# A helical minibinder against an ESAT-6-like protein

The starting design is an 86-residue minibinder that lays two helices, joined by a short loop, along a mostly helical ESAT-6-like protein from Eubacteriales.

Target sequence: MADLINVTPEKLKATASSFQQAGKDVKKTTSDMLQLVRGISSSIWSGEASSIYLGKFNGLDADIAKMCKMIEEESQHLTTIAQEYQLAEEQNKQVAATLKNNVIA

Starting binder sequence: FKELRKIAKKILVEAVKFLIKLMKKTDDEDVKKKARKVLKKIKKAQKDLNKLHKLYKSFDPDADDDDEDLDDYLDAAIKELEEILD

The two are predicted to dock like this:
């Protein structure tokens, strides 16, 4: 990854943390949004109309739950990548030190 | 991550479409006030999703997660709702 060449392991971990936080913000905002939508629907619609919109909101709730799970999985995946990059960076430092001794010599 | 963006934007689109349909059925000022609150949350969620997308691309710049048709549809729907709500 060309863009990661200019990034330290610490900055990569900070970016992963920022991704996790942004994910939490998305989860909270979409959940708050759905709660407000449900409140509006239940106060306006009754009977058969309410039943139809309740079905749509259950579908949205399931989609929000799926999105939240995907965000957590991606957050964990990006954190793992940052950790692997840090390990590779440490190994590259050791290899570079070895190569530096060989090349200078 | 493409599927995550698609689901998230579908959620926002469906919420916006609901509000547009609701505003066509009622002119109640209390409902209008509540709809403005929801729209504010939708716009914040869109902003947060864009931030999430940007952070993801810094990890994987080759990711093919572009869905311009859905982005354009969401933007158009939000604009229509804003005009209805003033």
């Amino acid at each position: 990854m060309a863009d990661l060449i200019n990034v330290t392991p610490e900055k990569l971990k900070a970016t992963a943390s920022s991704f996790q936080q942004a994910g939490k913000d998305v989860k909270k905002t979409t959940s708050d949004m759905l709660q407000l939508v449900r409140g509006i629907s239940s106060s306006i619609w009754s009977g058969e109309a309410s039943s139809i919109y309740l079905g749509k909101f259950n579908g949205l709730d399931a989609d929000i739950a799926k999105m939240c799970k995907m965000i957590e999985e991606e957050s964990q995946h990006l954190t793992t990548i940052a950790q692997e990059y840090q390990l590779a960076e440490e190994q590259n430092k050791q290899v570079a030190a070895t190569l530096k001794n060989n090349v200078i010599a | 991550f493409k599927e995550l963006r698609k689901i998230a934007k579908k959620i926002l689109v469906e919420a916006v479409k609901f509000l547009i349909k609701l505003m066509k059925k009622t002119d109640d000022e209390d409902v209008k006030k509540k709809a403005r609150k929801v729209l504010k949350k939708i716009k914040k969620a869109q902003k947060d999703l864009n931030k999430l997308h940007k952070l993801y691309k810094s990890f994987d710049p080759d990711a093919d997660d572009d869905d311009e048709d859905l982005d354009d549809y969401l933007d158009a729907a939000i604009k229509e709702l804003e005009e209805i709500l003033d």

On binder helix 1, Leu4, Ile7 and Ile11 cover the target's stretch from Leu60 to Ile71, while Phe18 and Leu22 approach the region around the target's Trp45. Binder helix 2 runs back from the target's Ile40 to its Leu12, with a salt bridge from binder Lys41 to target Asp32 along the way.

All structures here, and all gains or losses in binding, are computed predictions that no measurement has checked. Each candidate is made from, and compared with, the running best.

## The two ends of the interface

The first candidate is L4N+P61R. Binder Leu4 rests on the target's Met70 and Ile71, and binder Pro61, in a loop, only grazes target Asp3. The predicted effect is negative, so the starting design stays. The complex cannot be modelled with confidence, which leaves the new contacts unknown. Putting a small amide on a greasy patch is a plausible cost, but either substitution could be responsible.

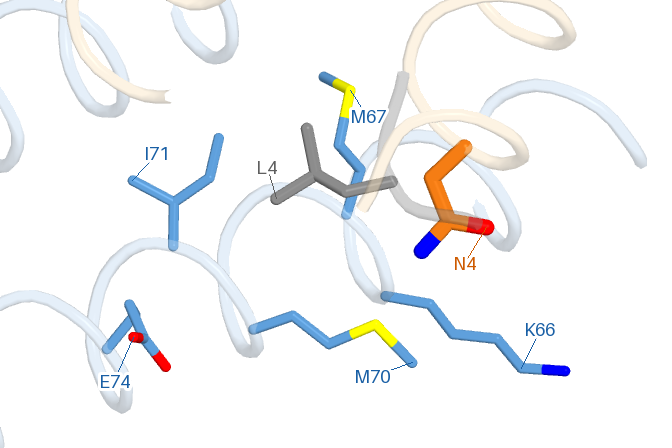
L4N near the target's Met70 and Ile71, with the old side chain in gray, the new one in orange and target residues in blue. These views use one predicted model apiece and draw its polar contacts as dashes; some don't hold up in repeat predictions, and the text doesn't count them.

P61Y changes only that proline beside the target's Asp3. It is predicted to be harmless but brings no gain, and is not kept. The tyrosine finds no lasting partner on the target, suggesting that this loop position contributes little.

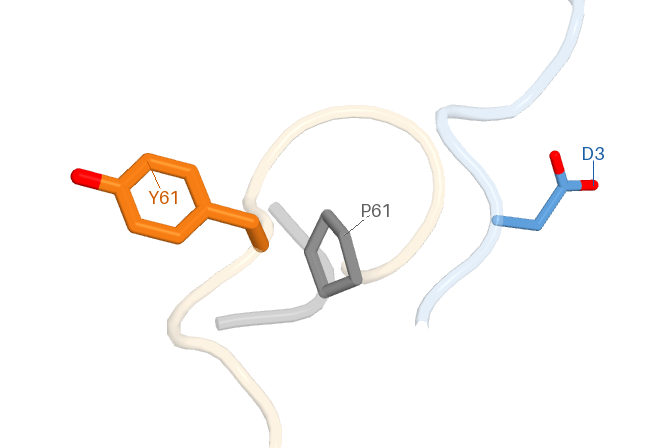
P61Y beside the target's Asp3.

L22M+V31N works on either side of the loop between the binder's helices. Binder Leu22 touches the target's Ile44 and Trp45, and binder Val31 also touches Ile44. This candidate is expected to be a stronger binder and becomes the running best. Met22 keeps both contacts and extends to the target's Ile40 and Ser41, while Asn31 hydrogen-bonds to target Ser43. Binder Thr26 now leans on Ile44 as well. A flexible hydrophobe and a polar partner for the serine both make chemical sense, though their shares cannot be separated.

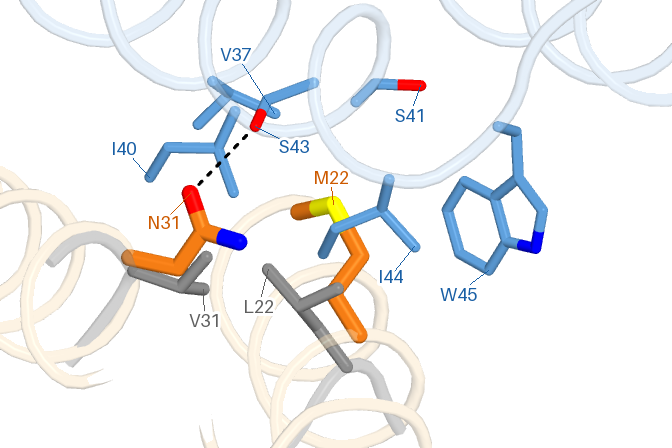
L22M+V31N with the target's Ile40, Ser41, Ser43, Ile44 and Trp45.

## Along the faces of both helices

L52M alters a helix 2 leucine that lies against the target's Phe19, Ala22 and Gly23. The result is a better predicted binder, and it is carried forward. Met52 holds those contacts and also reaches the target's Ile71. Small alanine and glycine residues leave room on a helix surface, and the longer, unbranched methionine probably fills it better. The gain comes even though the salt bridge from binder Lys10 to target Asp63 disappears.

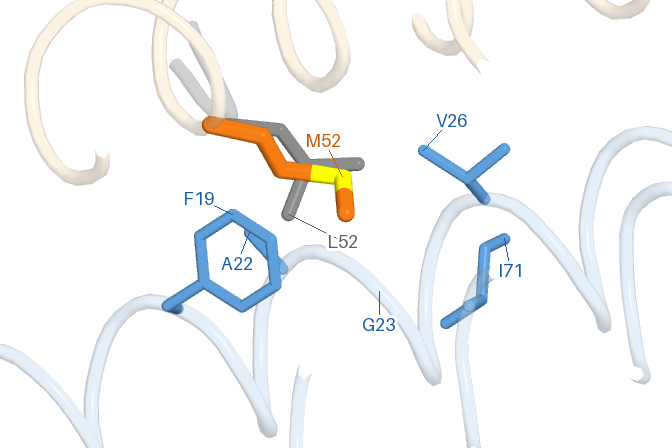
L52M among the target's Phe19, Ala22, Gly23 and Ile71.

A15F enlarges a helix 1 alanine that touches the target's Met33. The predicted effect is neutral, so alanine stays. The ring adds the target's Leu34, Val37, Leu60 and Ile64, while binder Phe18 loses target Ser41. There is evidently room for a large group, and the contacts do not explain why filling it earns nothing.

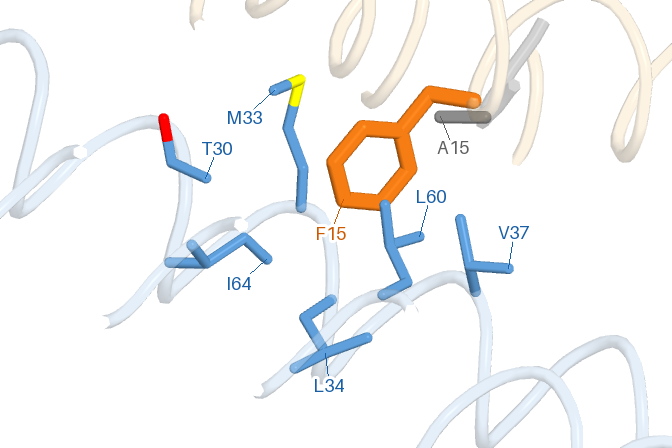
A15F surrounded by the target's Met33, Leu34, Val37, Leu60 and Ile64.

K25R exchanges positive side chains at the end of helix 1, where the lysine lies on the target's Trp45. The candidate is level with the running best by the score and is set aside. Arginine makes the same contact, as one might expect when both residues can lay a long, charged chain across an aromatic ring.

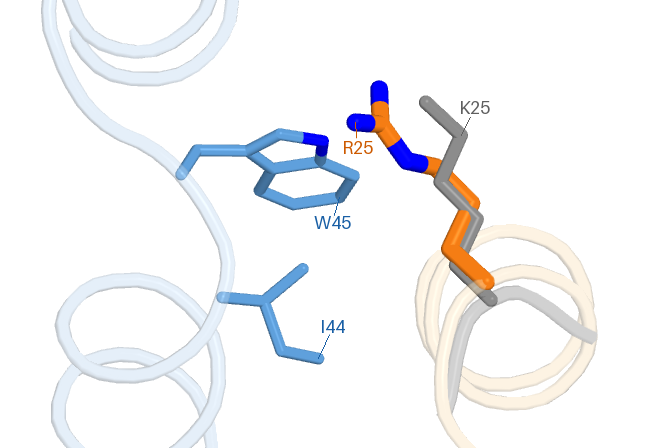
K25R next to the target's Ile44 and Trp45.

In L12I+A35K, binder Leu12 only brushes the target's Thr30 and Met33, and binder Ala35 is at the fringe of target Ile40. The pair is predicted to be harmful and is dropped. Binder Ile12 has no consistent target contact, and Lys35 remains marginal. Elsewhere, binder Phe18 loses the target's Ser41 and Trp45, and binder Asn31 loses Ile40. The substitutions may disturb how the binder's helices sit together, an indirect effect that cannot be assigned to either one.

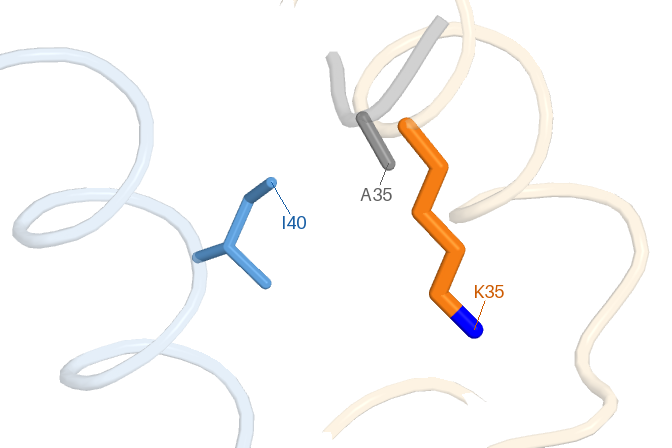
A35K near the target's Ile40.

K51L+F59P changes the later part of helix 2. Binder Lys51 scarcely meets the target's Ala22, whereas binder Phe59 nestles among the target's Leu12, Thr15, Ala16, Leu78 and Ile81. This candidate is expected to be a much weaker binder, and the running best stands. Leu51 is as peripheral as the lysine, but Pro59 has no stable contact with the target. Proline is the likelier culprit, since it removes a well-packed ring and lacks the backbone NH that a helix needs for hydrogen bonding.

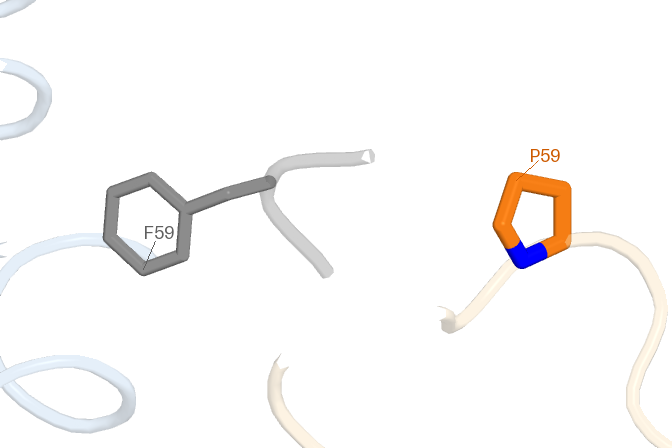
F59P, with the old binder laid onto the new pose and no target residue near enough to be drawn.

Next is M22V+D48S. Binder Met22 spans the target's Ile40, Ser41, Ile44 and Trp45, and binder Asp48 sits close to the like-charged target Asp25. The candidate is inferior by the score and is discarded. Val22 reaches only Ile44, and Ser48 just skims the target's Ala22, Asp25 and Val26. Any relief of charge repulsion seems to be outweighed by lost packing, and both new residues are also poorer helix formers.

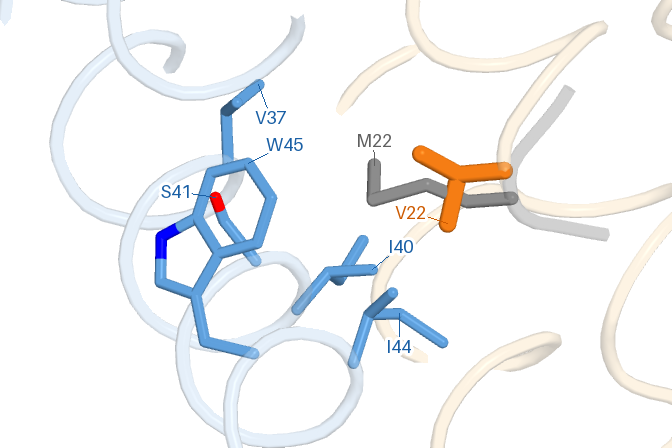
M22V facing the target's Ile40, Ser41, Ile44 and Trp45.

## Around the target's Met70 and Thr15

E3M+S58E involves two binder residues at the margin: Glu3 is now barely in reach of the target's Met70, and Ser58 of its Thr15. The predicted effect is positive, making this the new running best. Met3 settles on Met70, and Glu58 both packs against Thr15 and hydrogen-bonds to it. Each suits its neighbor, hydrophobe against hydrophobe and carboxylate against hydroxyl, so either or both may account for the gain.

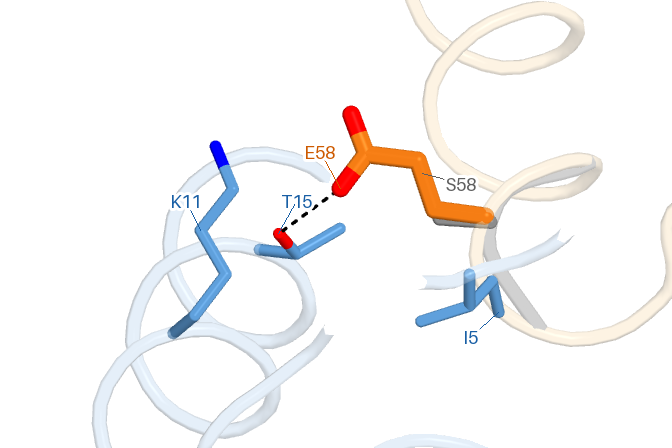
S58E with the target's Ile5, Lys11 and Thr15.

I7N+A8F changes adjacent helix 1 residues. Binder Ile7 covers the target's Lys66 and Met70, and binder Ala8 touches its Met67. This is a poorer predicted binder and is not retained. Phe8 pushes in among the target's Val26, Thr30, Ile64, Met67, Cys68 and Ile71, while Asn7 touches only Met67. The binder's Phe1, Met3 and Glu14 lose their contacts with the target's Glu74, Met70 and Leu60, respectively. The ring may wedge helix 1 out of position, or the loss of isoleucine may loosen it.

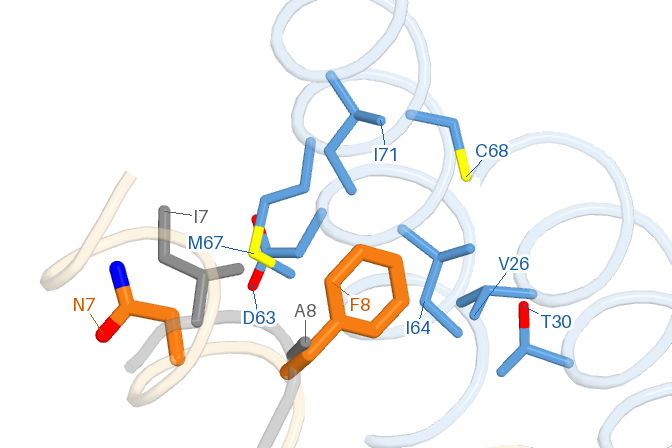
I7N+A8F near the target's Val26, Thr30, Ile64, Met67, Cys68 and Ile71.

With L55N+F59V, binder Leu55 starts out on the target's Thr15, Ser18 and Phe19, and binder Phe59 in a pocket formed by the target's Leu12, Thr15, Ala16, Leu78, Ile81 and Ala82. The combination is predicted to be harmful, so both original residues stay. Asn55 keeps its neighbors and hydrogen-bonds to Ser18, but Val59 no longer reaches Ala16 or Ala82. New hydrogen bonds, here and elsewhere, apparently do not repay the loss of hydrophobic bulk.

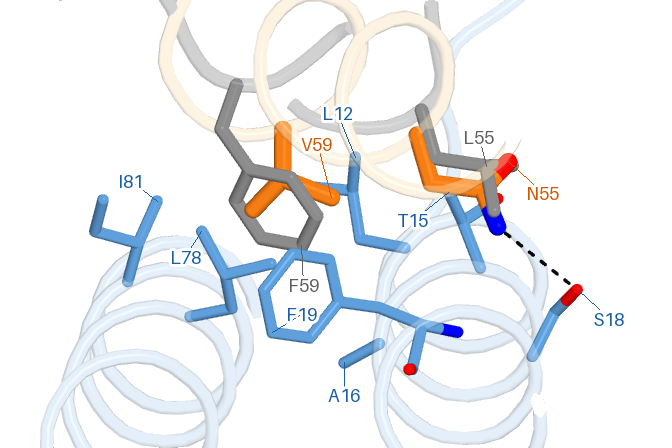
L55N+F59V with the target's Leu12, Thr15, Ala16, Ser18, Phe19, Leu78 and Ile81.

## The target's Tyr53 and Phe57, and the start of helix 1

F18I+K37Q replaces binder Phe18, which contacts the target's Val37, Ser41, Tyr53 and Phe57, and binder Lys37, which hardly touches target Leu36. The candidate is superior by the score and takes over as the running best. Ile18 gives up Val37 and Ser41, keeps both aromatic partners and adds the target's Lys56. Gln37 stays at the edge. A smaller aliphatic group may fit more comfortably against the target's rings, though removing the lysine's charge could also matter.

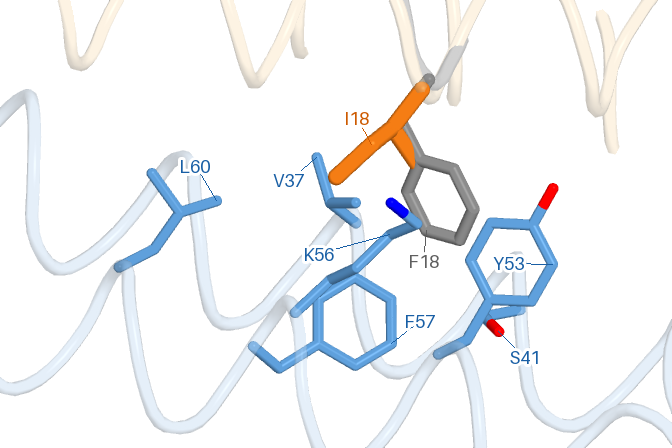
F18I among the target's Val37, Ser41, Tyr53, Lys56 and Phe57.

L4R+I42H changes binder Leu4, on the target's Met70 and Ile71, and binder Ile42, on its Met33. The predicted effect is strongly negative, and neither substitution is kept. Arg4 leaves its patch for the target's Lys66 and Met67, forming a salt bridge with Asp63 but coming near the positive charge of Lys66. His42 stays on Met33 and hydrogen-bonds to target Tyr53. The binder's Phe1, Met3 and Ile7 all shed contacts, which suggests that the start of helix 1 is displaced. Burying a polar histidine may add to the cost.

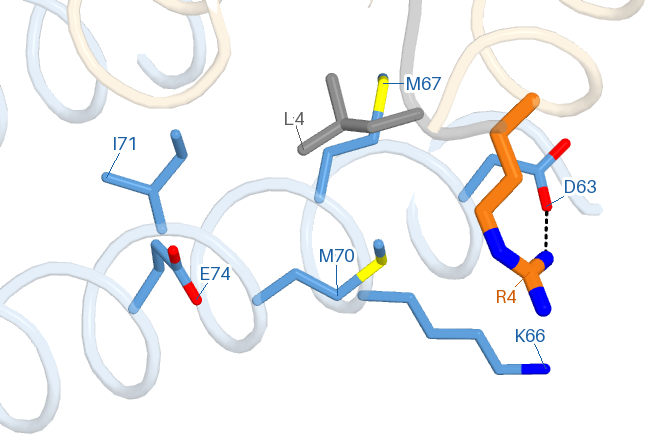
L4R near the target's Asp63, Lys66, Met67, Met70 and Ile71.

I18M+Q37L revisits binder Ile18, against the target's Tyr53, Lys56 and Phe57, and binder Gln37, just within range of target Leu36. Predicted binding is essentially unchanged, so the running best holds. Met18 retains the aromatic contacts without Lys56, and Leu37 now rests on Leu36. Both positions seem tolerant, although a small loss at one could mask a small gain at the other.

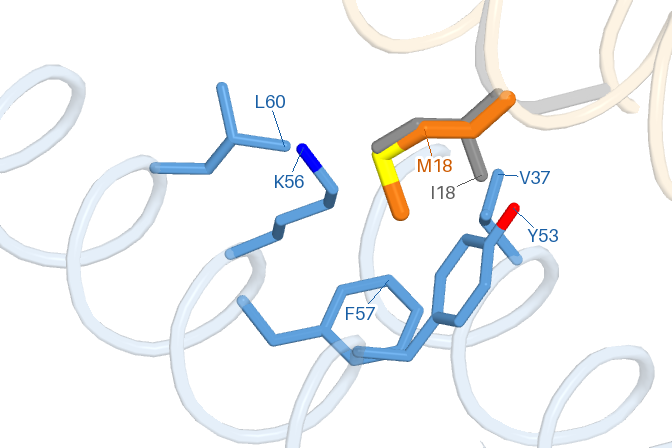
I18M beside the target's Tyr53, Lys56 and Phe57.

## The connecting loop and the flanks of helix 2

In T26M+K34F, binder Thr26 leans from the loop onto the target's Ile44, and binder Lys34 lies along its Ile40. The candidate is expected to be a weaker binder and goes no further. Met26 makes no steady contact, while Phe34 spreads over the target's Leu36, Val37 and Ile40. Binder Met22 loses the target's Ile40 and Ser41, and binder Leu19 loses Val37. The ring may be crowding out packing from helix 1, and the lost threonine contact could count too.

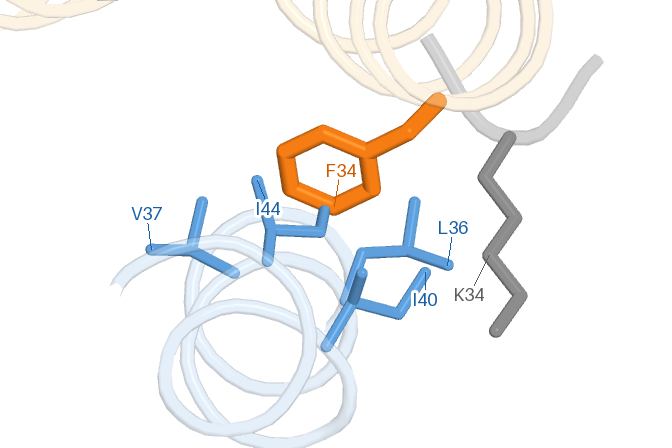
K34F over the target's Leu36, Val37 and Ile40.

L4I+E58F swaps binder Leu4, on the target's Met70 and Ile71, and binder Glu58, hydrogen-bonded to its Thr15. The pair is predicted to be harmless, with no advantage, and is not adopted. Ile4 keeps the same patch and adds target Glu74. Phe58 trades the hydrogen bond for packing on the target's Ala2, Val7, Lys11, Leu12 and Thr15. Unlike asparagine and arginine, isoleucine preserves the hydrophobic character of position 4, which probably explains why it is tolerated.

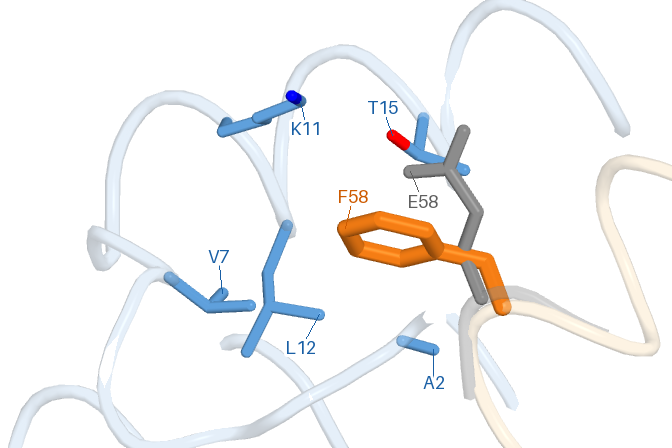
E58F with the target's Ala2, Val7, Lys11, Leu12 and Thr15.

A35S+L49Q makes two helix 2 residues more polar. Binder Ala35 grazes the target's Ile40, and binder Leu49 touches its Val26. The candidate is neither a better nor a poorer predicted binder, and is passed over. Ser35 remains peripheral, and Gln49 still meets Val26, perhaps because its methylene groups can stand in for part of the leucine.

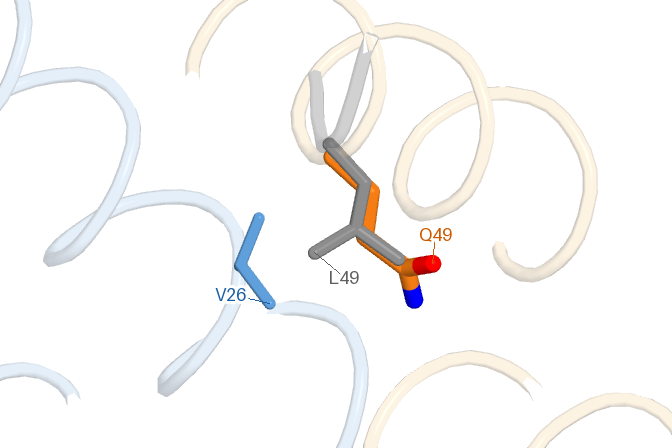
L49Q against the target's Val26.

V38I adds a carbon to a binder residue sitting on the target's Leu36 and Val37. The predicted effect is negligible, and valine stays. Isoleucine touches the same residues, so the extra bulk appears to find nothing more to cover.

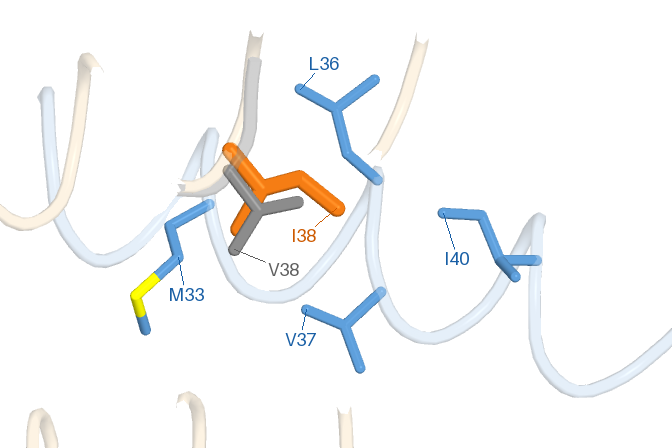
V38I near the target's Met33, Leu36, Val37 and Ile40.

## The whole interface

The best design overall carries E3M+F18I+L22M+V31N+K37Q+L52M+S58E. It is expected to be a much stronger binder than the start, and its interface is modelled with confidence.

Final binder sequence: FKMLRKIAKKILVEAVKILIKMMKKTDDEDNKKKARQVLKKIKKAQKDLNKMHKLYKEFDPDADDDDEDLDDYLDAAIKELEEILD

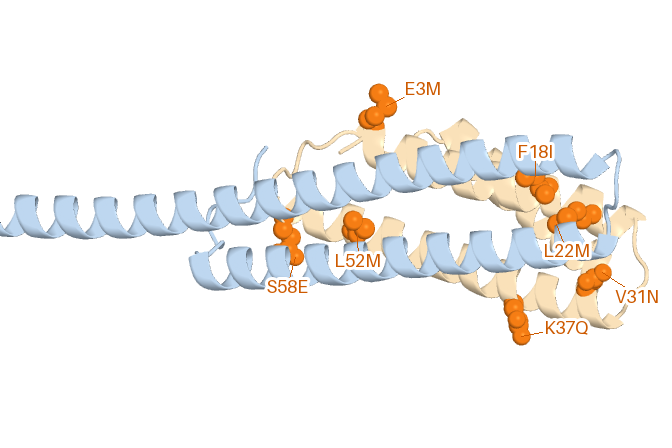
The final complex, with the target in pale blue, the binder in pale orange and the side chains that differ from the start as orange spheres.

The predictions favor a long hydrophobic face with side chains sized to each site. On binder helix 1, that means leucine or isoleucine at 4, flanked by Met3 and Ile7, over the target's Met70 patch, and Ile11 on the target's Ile64 and Met67. Isoleucine or methionine at binder position 18 suits the target's Tyr53 and Phe57, and methionine at 22 spans the region from target Ile40 to Trp45. On helix 2, binder Met52 is the one gain traced to a single substitution, while Leu55 and a large ring at 59 cover the target's Phe19 and the pocket around its Leu12 and Leu78.

Polar groups are favored at the rim: binder Asn31 by target Ser43, Lys41 by Asp32, and Glu58 by Thr15, where phenylalanine also appears acceptable. Most evidence on what to avoid comes from paired substitutions, but it argues against polar or charged residues at binder position 4, valine at 22, proline or valine at 59, and bulky rings at 8 or 34. Extra contacts or hydrogen bonds do little for predicted binding when they come at the expense of existing hydrophobic packing.